Redesigning an antibody against an archaeal ferredoxin domain

The target is a 4Fe-4S ferredoxin-type domain-containing protein from Archaea: MIEIFVDSEKCTGCGECIRVCPKGPRIYRIIGKNGRETVEVVDKSFCIGCTTCVMACKPKAIRLERGW

The starting binder is an antibody Fv: VH: EVQLVESGGGLVQPGGSLRLSCAASGFILGHSPMNWVRQAPGKGLEWVGEIRSEAKDDTTHYAESVKGRFTISRDDSKNSLYLQMNSLKTEDTAVYYCARQIPPGYISDDNGGGSYPWGQGTTVTVSS VL: DIVMTQTPLSLSVTPGQPASISCKSSQSLLYKDDDSLLNWVLQKPGQSPQRLIYEASNRLSGVPDRFSGSGSGTDFTLKISRVEAEDVGVYYCMQSLNYWTFGQGTKLEIK

The site spans target helices bearing E16, R19, P25 and R26, strands carrying R29 to G32 and E37, and loop residues such as T12, C14 and K58. The antibody's CDR-H3 loop pairs backbone to backbone with the strand around I30, CDR-H2 meets C14, E16 and K58, and CDR-L1 gathers around P25.

Binder residues carry the prefix H: or L: for the heavy or light chain, with sequential numbering along each, and target residues have no prefix. Nothing here is measured; every structure and outcome is a prediction. Each candidate is built from and compared with the incumbent, the best design so far.

The first candidate changes I to V at position H:107 in CDR-H3 and is predicted to be neutral. Isoleucine rests against R29 and I31, with backbone hydrogen bonds to I30 and G32. Valine, one carbon smaller, keeps only the contact with R29 and the bond to I30, so the others appear dispensable. The starting design remains the incumbent.

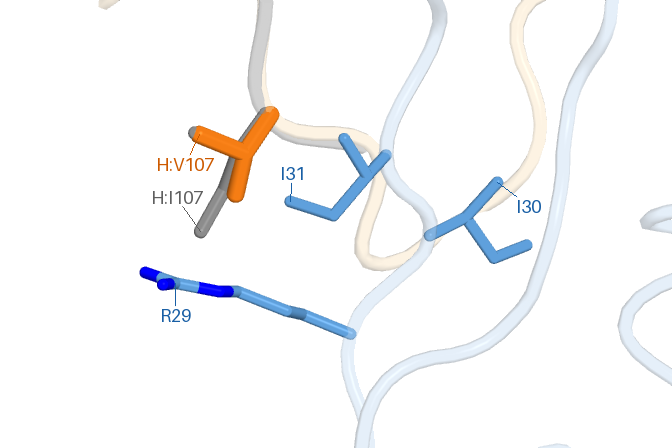
I to V at position H:107, with the old side chain in gray, the new one in orange, and target residues R29, I30 and I31 in blue. Throughout, dashed lines are the polar contacts of just the one model drawn; the text follows the consensus of the predictions, so the two can differ.

Pairing G to L at position H:113 with D to P at position L:34 is also predicted to be neutral. Neither residue at H:113 makes lasting contact with the target. In CDR-L1, proline gives up the aspartate's salt bridges to R26 and R29 and its contact with P25. Elsewhere, L:Y31 leaves P25 and H:I107 loses its bond to G32, while H:Y106 gains contact with I30. The contacts do not explain why so many losses cost so little. Neither substitution is kept.

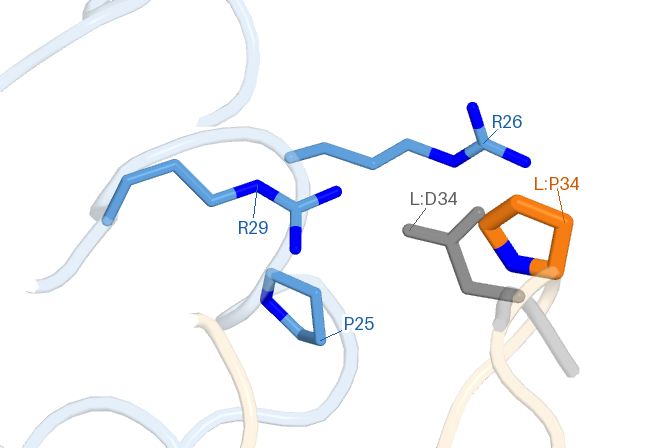
D to P at position L:34, with target residues P25, R26 and R29.

Combining K to Y at position H:56 with K to N at position L:32 is predicted to weaken binding sharply. In the incumbent, H:K56 forms a salt bridge with E16, while L:K32 lies against R19, C21 and P25 and hydrogen bonds to the backbone of the first two. The candidate cannot be placed reliably on the target. Losing either long, positive side chain could be responsible, and both lysines stay.

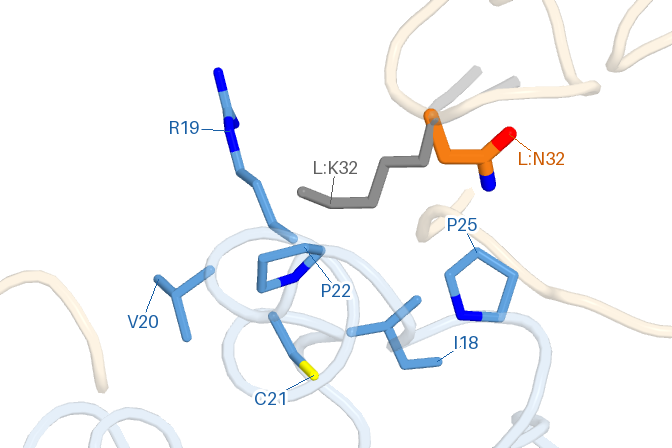
K to N at position L:32, with target residues I18 to P22 and P25.

A candidate with Y to N at position L:31 scores far below the incumbent. The tyrosine sits against P25, a common pairing of an aromatic ring with proline. Asparagine is smaller and more polar and probably cannot replace that surface, though the complex is too uncertain to show its contacts.

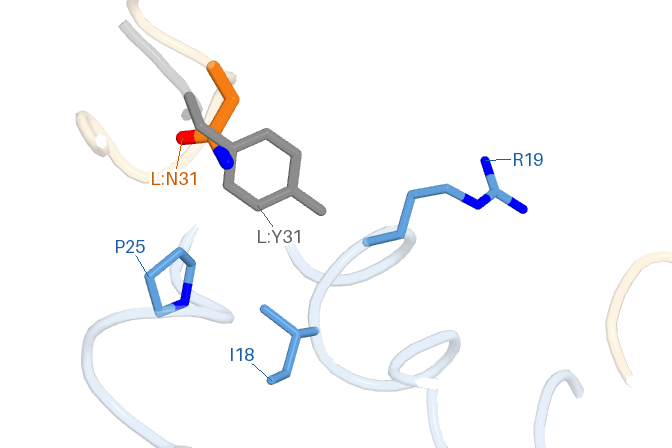
Y to N at position L:31, laid onto the earlier design's pose, with target residues I18, R19 and P25.

In CDR-H1, H to K at position H:31 is predicted to destabilize the complex severely. Histidine nestles against T12, whereas the lysine version has no dependable binding arrangement. A flexible, charged chain may be a poor substitute for a compact ring here.

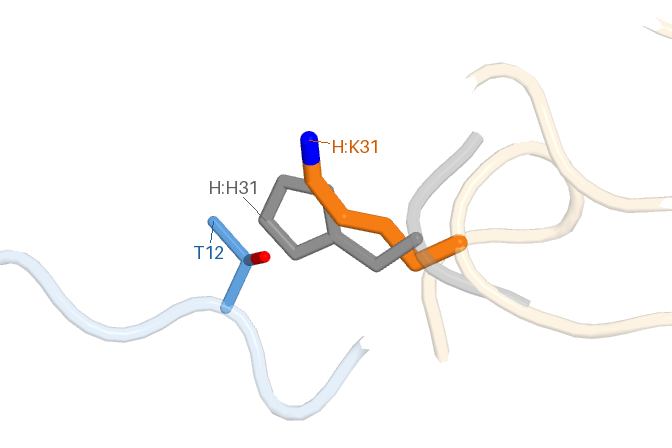
H to K at position H:31, with target residue T12.

H to L at position H:31 is predicted to be strongly deleterious. Again the antibody's placement is unresolved. Leucine is uncharged, so lysine's charge cannot account for both results. More likely, histidine's flat shape or polar ring suits the spot beside T12, and it is retained.

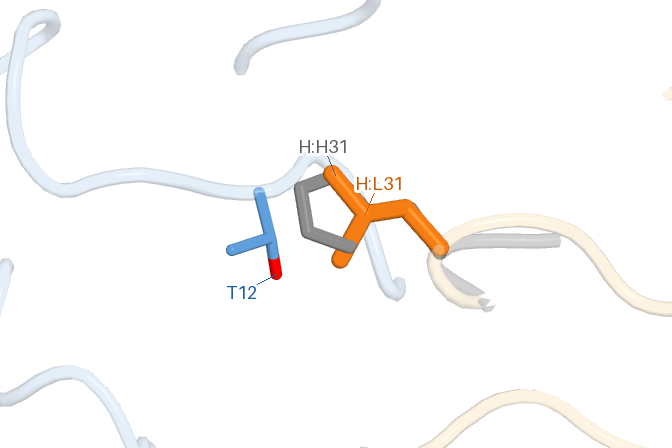
H to L at position H:31, with target residue T12.

Together, G to A at position H:26 and Y to G at position L:31 are predicted to diminish binding greatly. H:G26 only grazes G35, while glycine at L:31 removes the whole side chain that meets P25. No trustworthy arrangement emerges. The earlier asparagine result makes the missing ring the likelier cause, although alanine could also disturb CDR-H1.

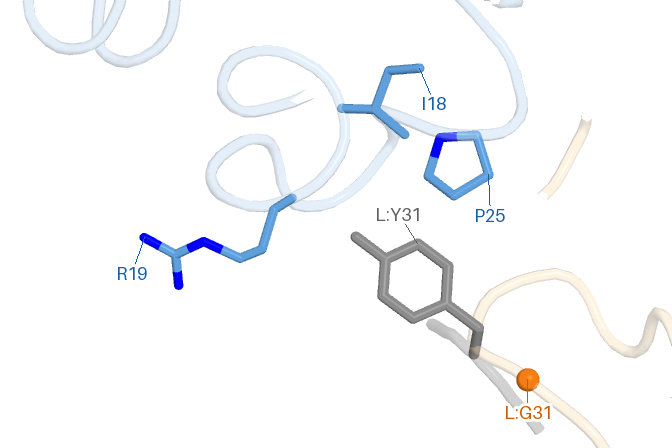
Y to G at position L:31, with target residues I18, R19 and P25.

The next candidate carries G to Y at position H:114 and K to M at position L:32, and it scores far below the incumbent. Its position on the target is uncertain. Methionine approaches lysine's length but lacks the amino group that bonds to the backbone of R19 and C21. H:G114 has no consistent target contact, yet a bulky ring there could reshape CDR-H3. The effects cannot be separated.

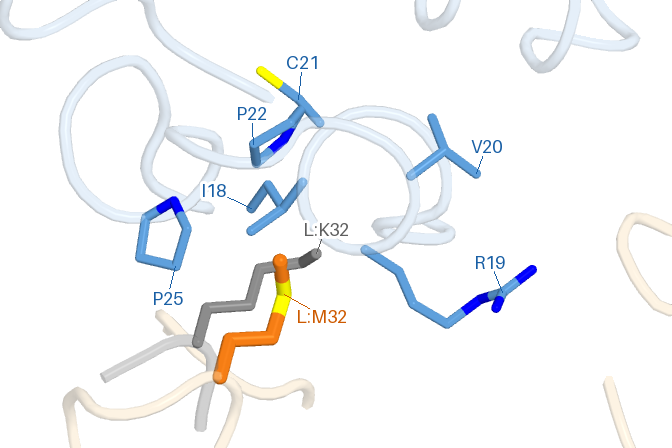
K to M at position L:32, with target residues I18 to P22 and P25.

G to E at position H:114 with Y to D at position L:31 is predicted to weaken binding substantially. Both substitutions add negative charge, and the new contacts cannot be read with confidence. Losing the ring against P25 fits the earlier results at L:31, though the glutamate may contribute. The starting design is still the incumbent.

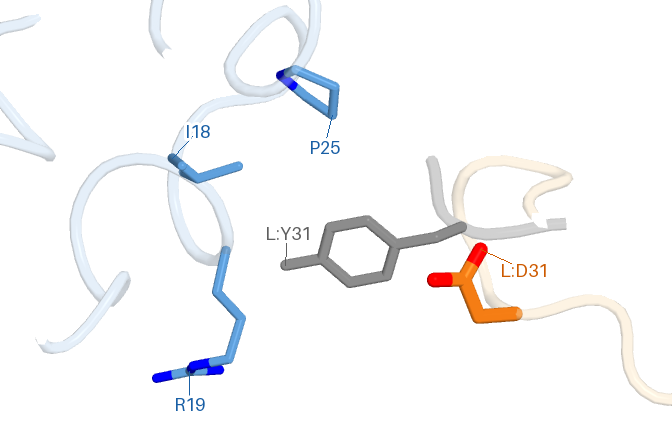
Y to D at position L:31, with target residues I18, R19 and P25.

Further along CDR-L1, D to L at position L:35 is predicted to strengthen binding. The aspartate's salt bridge to R29 gives way to leucine packing against P25, and H:I107 loses its backbone bond to G32. Surface salt bridges often yield little because both charges interact well with water, so covering the nonpolar proline may be the better trade. This candidate becomes the incumbent.

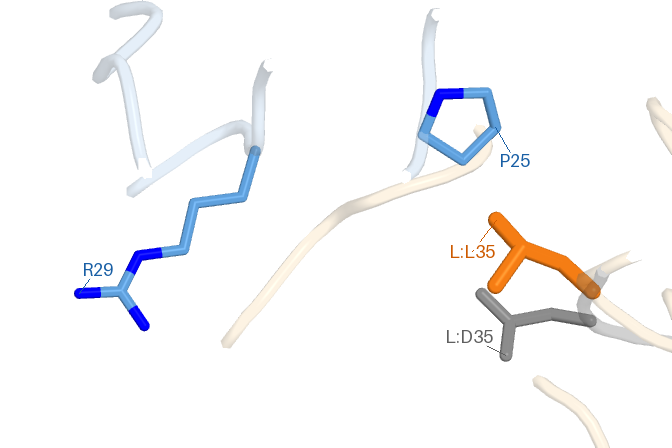
D to L at position L:35, with target residues P25 and R29.

On that background, I to V at position H:107 with Y to F at position L:31 is predicted to boost binding. Valine again lets go of I31 while holding R29 and I30. Phenylalanine keeps the ring, drops the hydroxyl and now touches I18 and R19 as well as P25. Meanwhile, H:K56 no longer sits near the like charge of R19, and L:K32 loses its bond to C21. Valine's earlier neutrality points toward the ring's broader packing as the cause, but phenylalanine is not tested alone. Both substitutions carry forward.

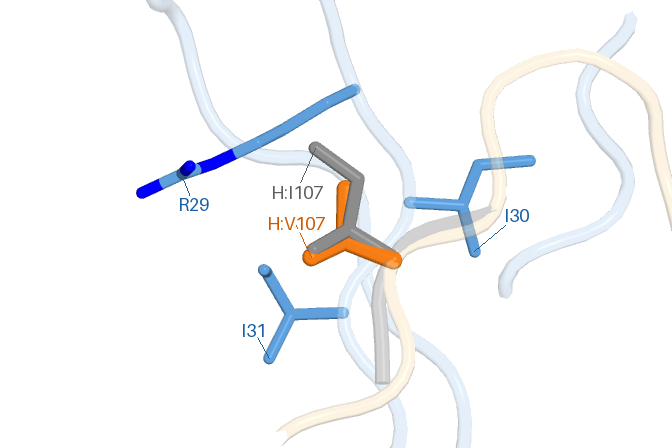
I to V at position H:107, with target residues R29, I30 and I31.

G to T at position H:114 scores about level with the new incumbent. Glycine only brushes G32 and E37, and threonine settles against both. The added contact brings no clear predicted gain, so glycine stays.

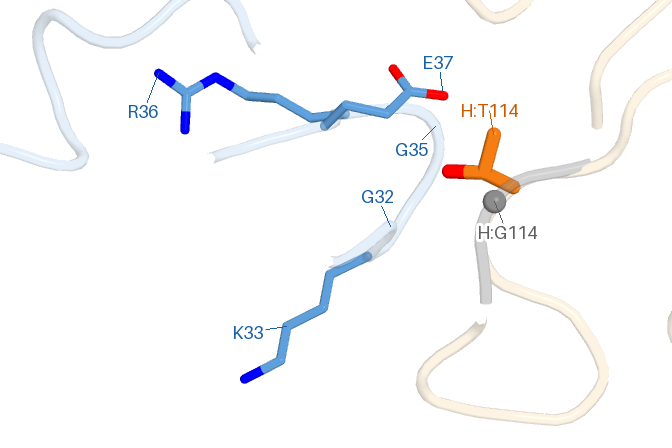
G to T at position H:114, with target residues G32, K33, G35, R36 and E37.

Nearby in CDR-H3, Y to I at position H:116 is predicted to be neutral. The tyrosine's hydrogen bond to E37 disappears, and isoleucine finds no lasting partner on the target. H:Y106, however, picks up contacts with G32 and E37, which may compensate. The incumbent is unchanged.

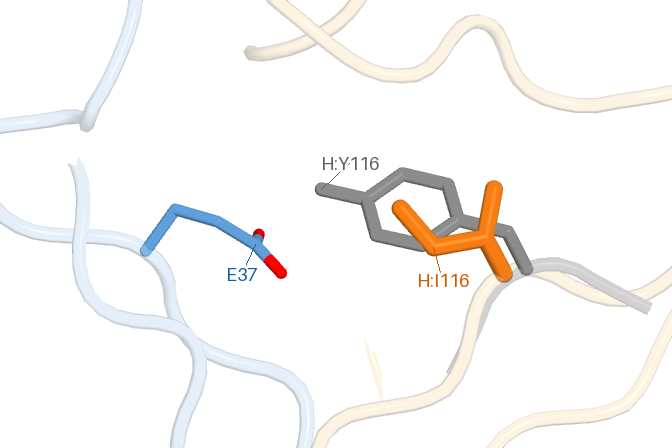
Y to I at position H:116, with target residue E37.

In CDR-H2, K to R at position H:56 is predicted to stabilize the complex. Arginine preserves lysine's packing and salt bridge with E16 and also lies against R19. That brings like charges close, but the flat ends of arginines can pack together, especially beside an acidic residue. The extra contact plausibly outweighs the repulsion, and H:R56 joins the incumbent.

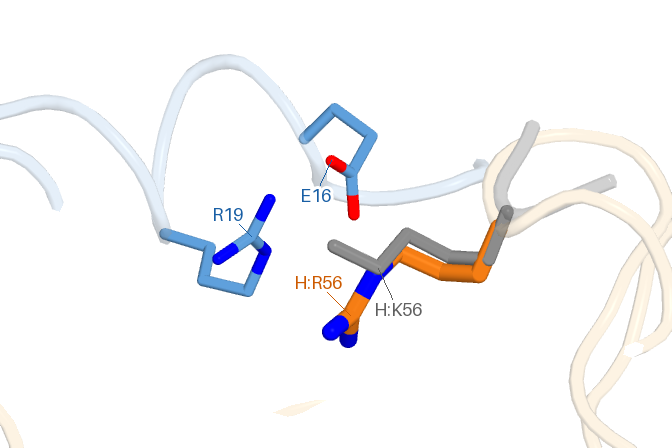
K to R at position H:56, with target residues E16 and R19.

R to Y at position H:56 is predicted to diminish binding sharply. Tyrosine still touches E16 and R19 and hydrogen bonds to both, but it cannot form the salt bridge. Since lysine and arginine both supply one, positive charge facing E16 seems to matter more than contact alone. Arginine stays.

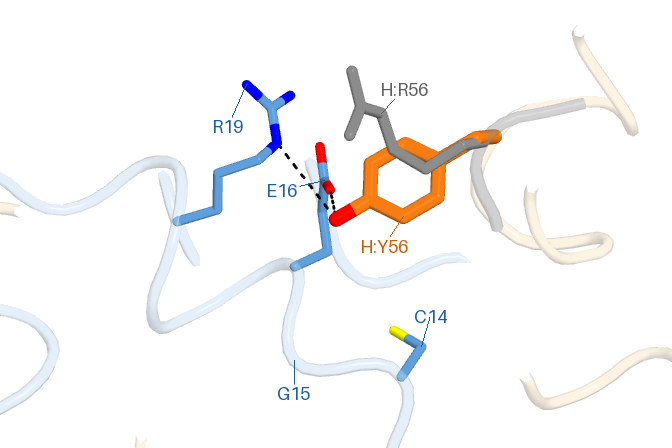
R to Y at position H:56, with target residues C14, G15, E16 and R19.

A candidate combining R to Y at position H:56 with V to I at position H:107 scores far below the incumbent. Tyrosine rests against E16 and R19, with a hydrogen bond to E16 in place of the salt bridge. Isoleucine regains I31 and L:K32 recovers its bond to C21, while H:A55 loses a backbone hydrogen bond to K58. Tyrosine alone already produces a large predicted loss, and the restored contacts do not rescue it. Neither substitution is kept.

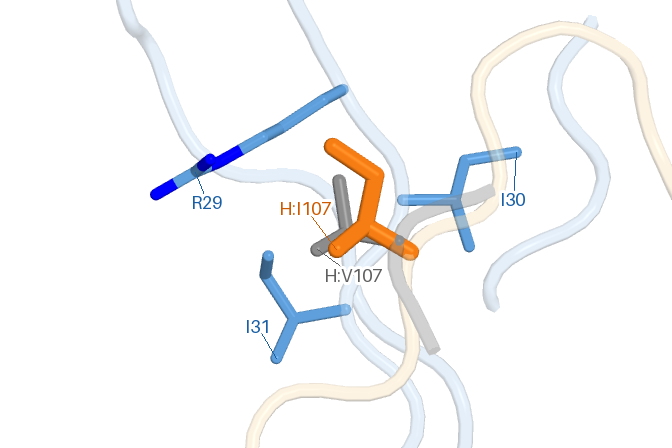
V to I at position H:107, with target residues R29, I30 and I31.

F to D at position L:31 is predicted to be highly deleterious. A small, charged side chain replaces the ring covering I18, R19 and P25, and the antibody no longer has a credible placement. With no accompanying substitution, this result strengthens the inference that the patch needs a broad, largely nonpolar partner.

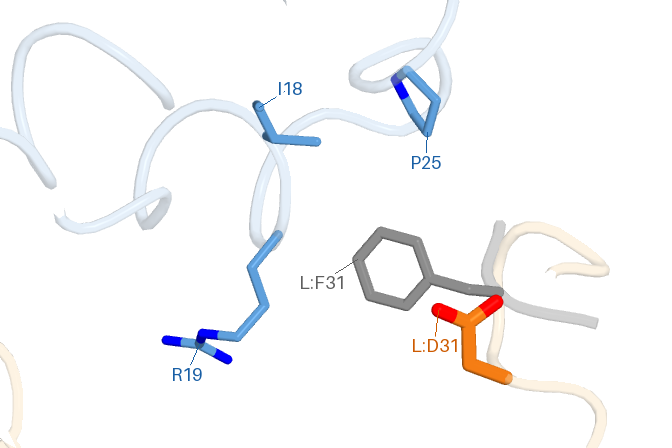
F to D at position L:31, with target residues I18, R19 and P25.

The best design overall is the incumbent carrying H:R56, H:V107, L:F31 and L:L35: VH: EVQLVESGGGLVQPGGSLRLSCAASGFILGHSPMNWVRQAPGKGLEWVGEIRSEARDDTTHYAESVKGRFTISRDDSKNSLYLQMNSLKTEDTAVYYCARQIPPGYVSDDNGGGSYPWGQGTTVTVSS VL: DIVMTQTPLSLSVTPGQPASISCKSSQSLLFKDDLSLLNWVLQKPGQSPQRLIYEASNRLSGVPDRFSGSGSGTDFTLKISRVEAEDVGVYYCMQSLNYWTFGQGTKLEIK

It scores far above the starting design, and its interface is predicted with confidence.

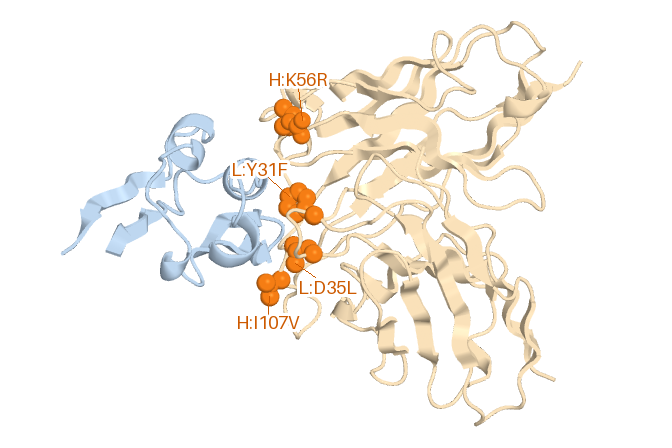
The whole final complex, with the target in pale blue, the binder in pale orange and the side chains that differ from the start as orange spheres.

Against this target, the predictions favor nonpolar cover around P25: leucine at L:35 and an aromatic ring at L:31, where phenylalanine also reaches I18 and R19. They favor a positive side chain at H:56 facing E16, with arginine ahead of lysine, and histidine at H:31 beside T12. Lysine at L:32, bonded to the target's backbone, looks worth keeping, although the evidence comes only from paired substitutions.

The best design also retains the backbone pairing of H:G105 and H:V107 with I30, and either valine or isoleucine serves at H:107. Salt bridges from H:D57 to K58 and from H:R100 to E37 persist, but their importance is untested. There appears to be some freedom at L:34, H:113 and H:116, and room for threonine at H:114. The predictions argue against small or charged replacements for the ring at L:31, against lysine or leucine at H:31, and against trading the charge at H:56 for tyrosine's hydrogen bonds.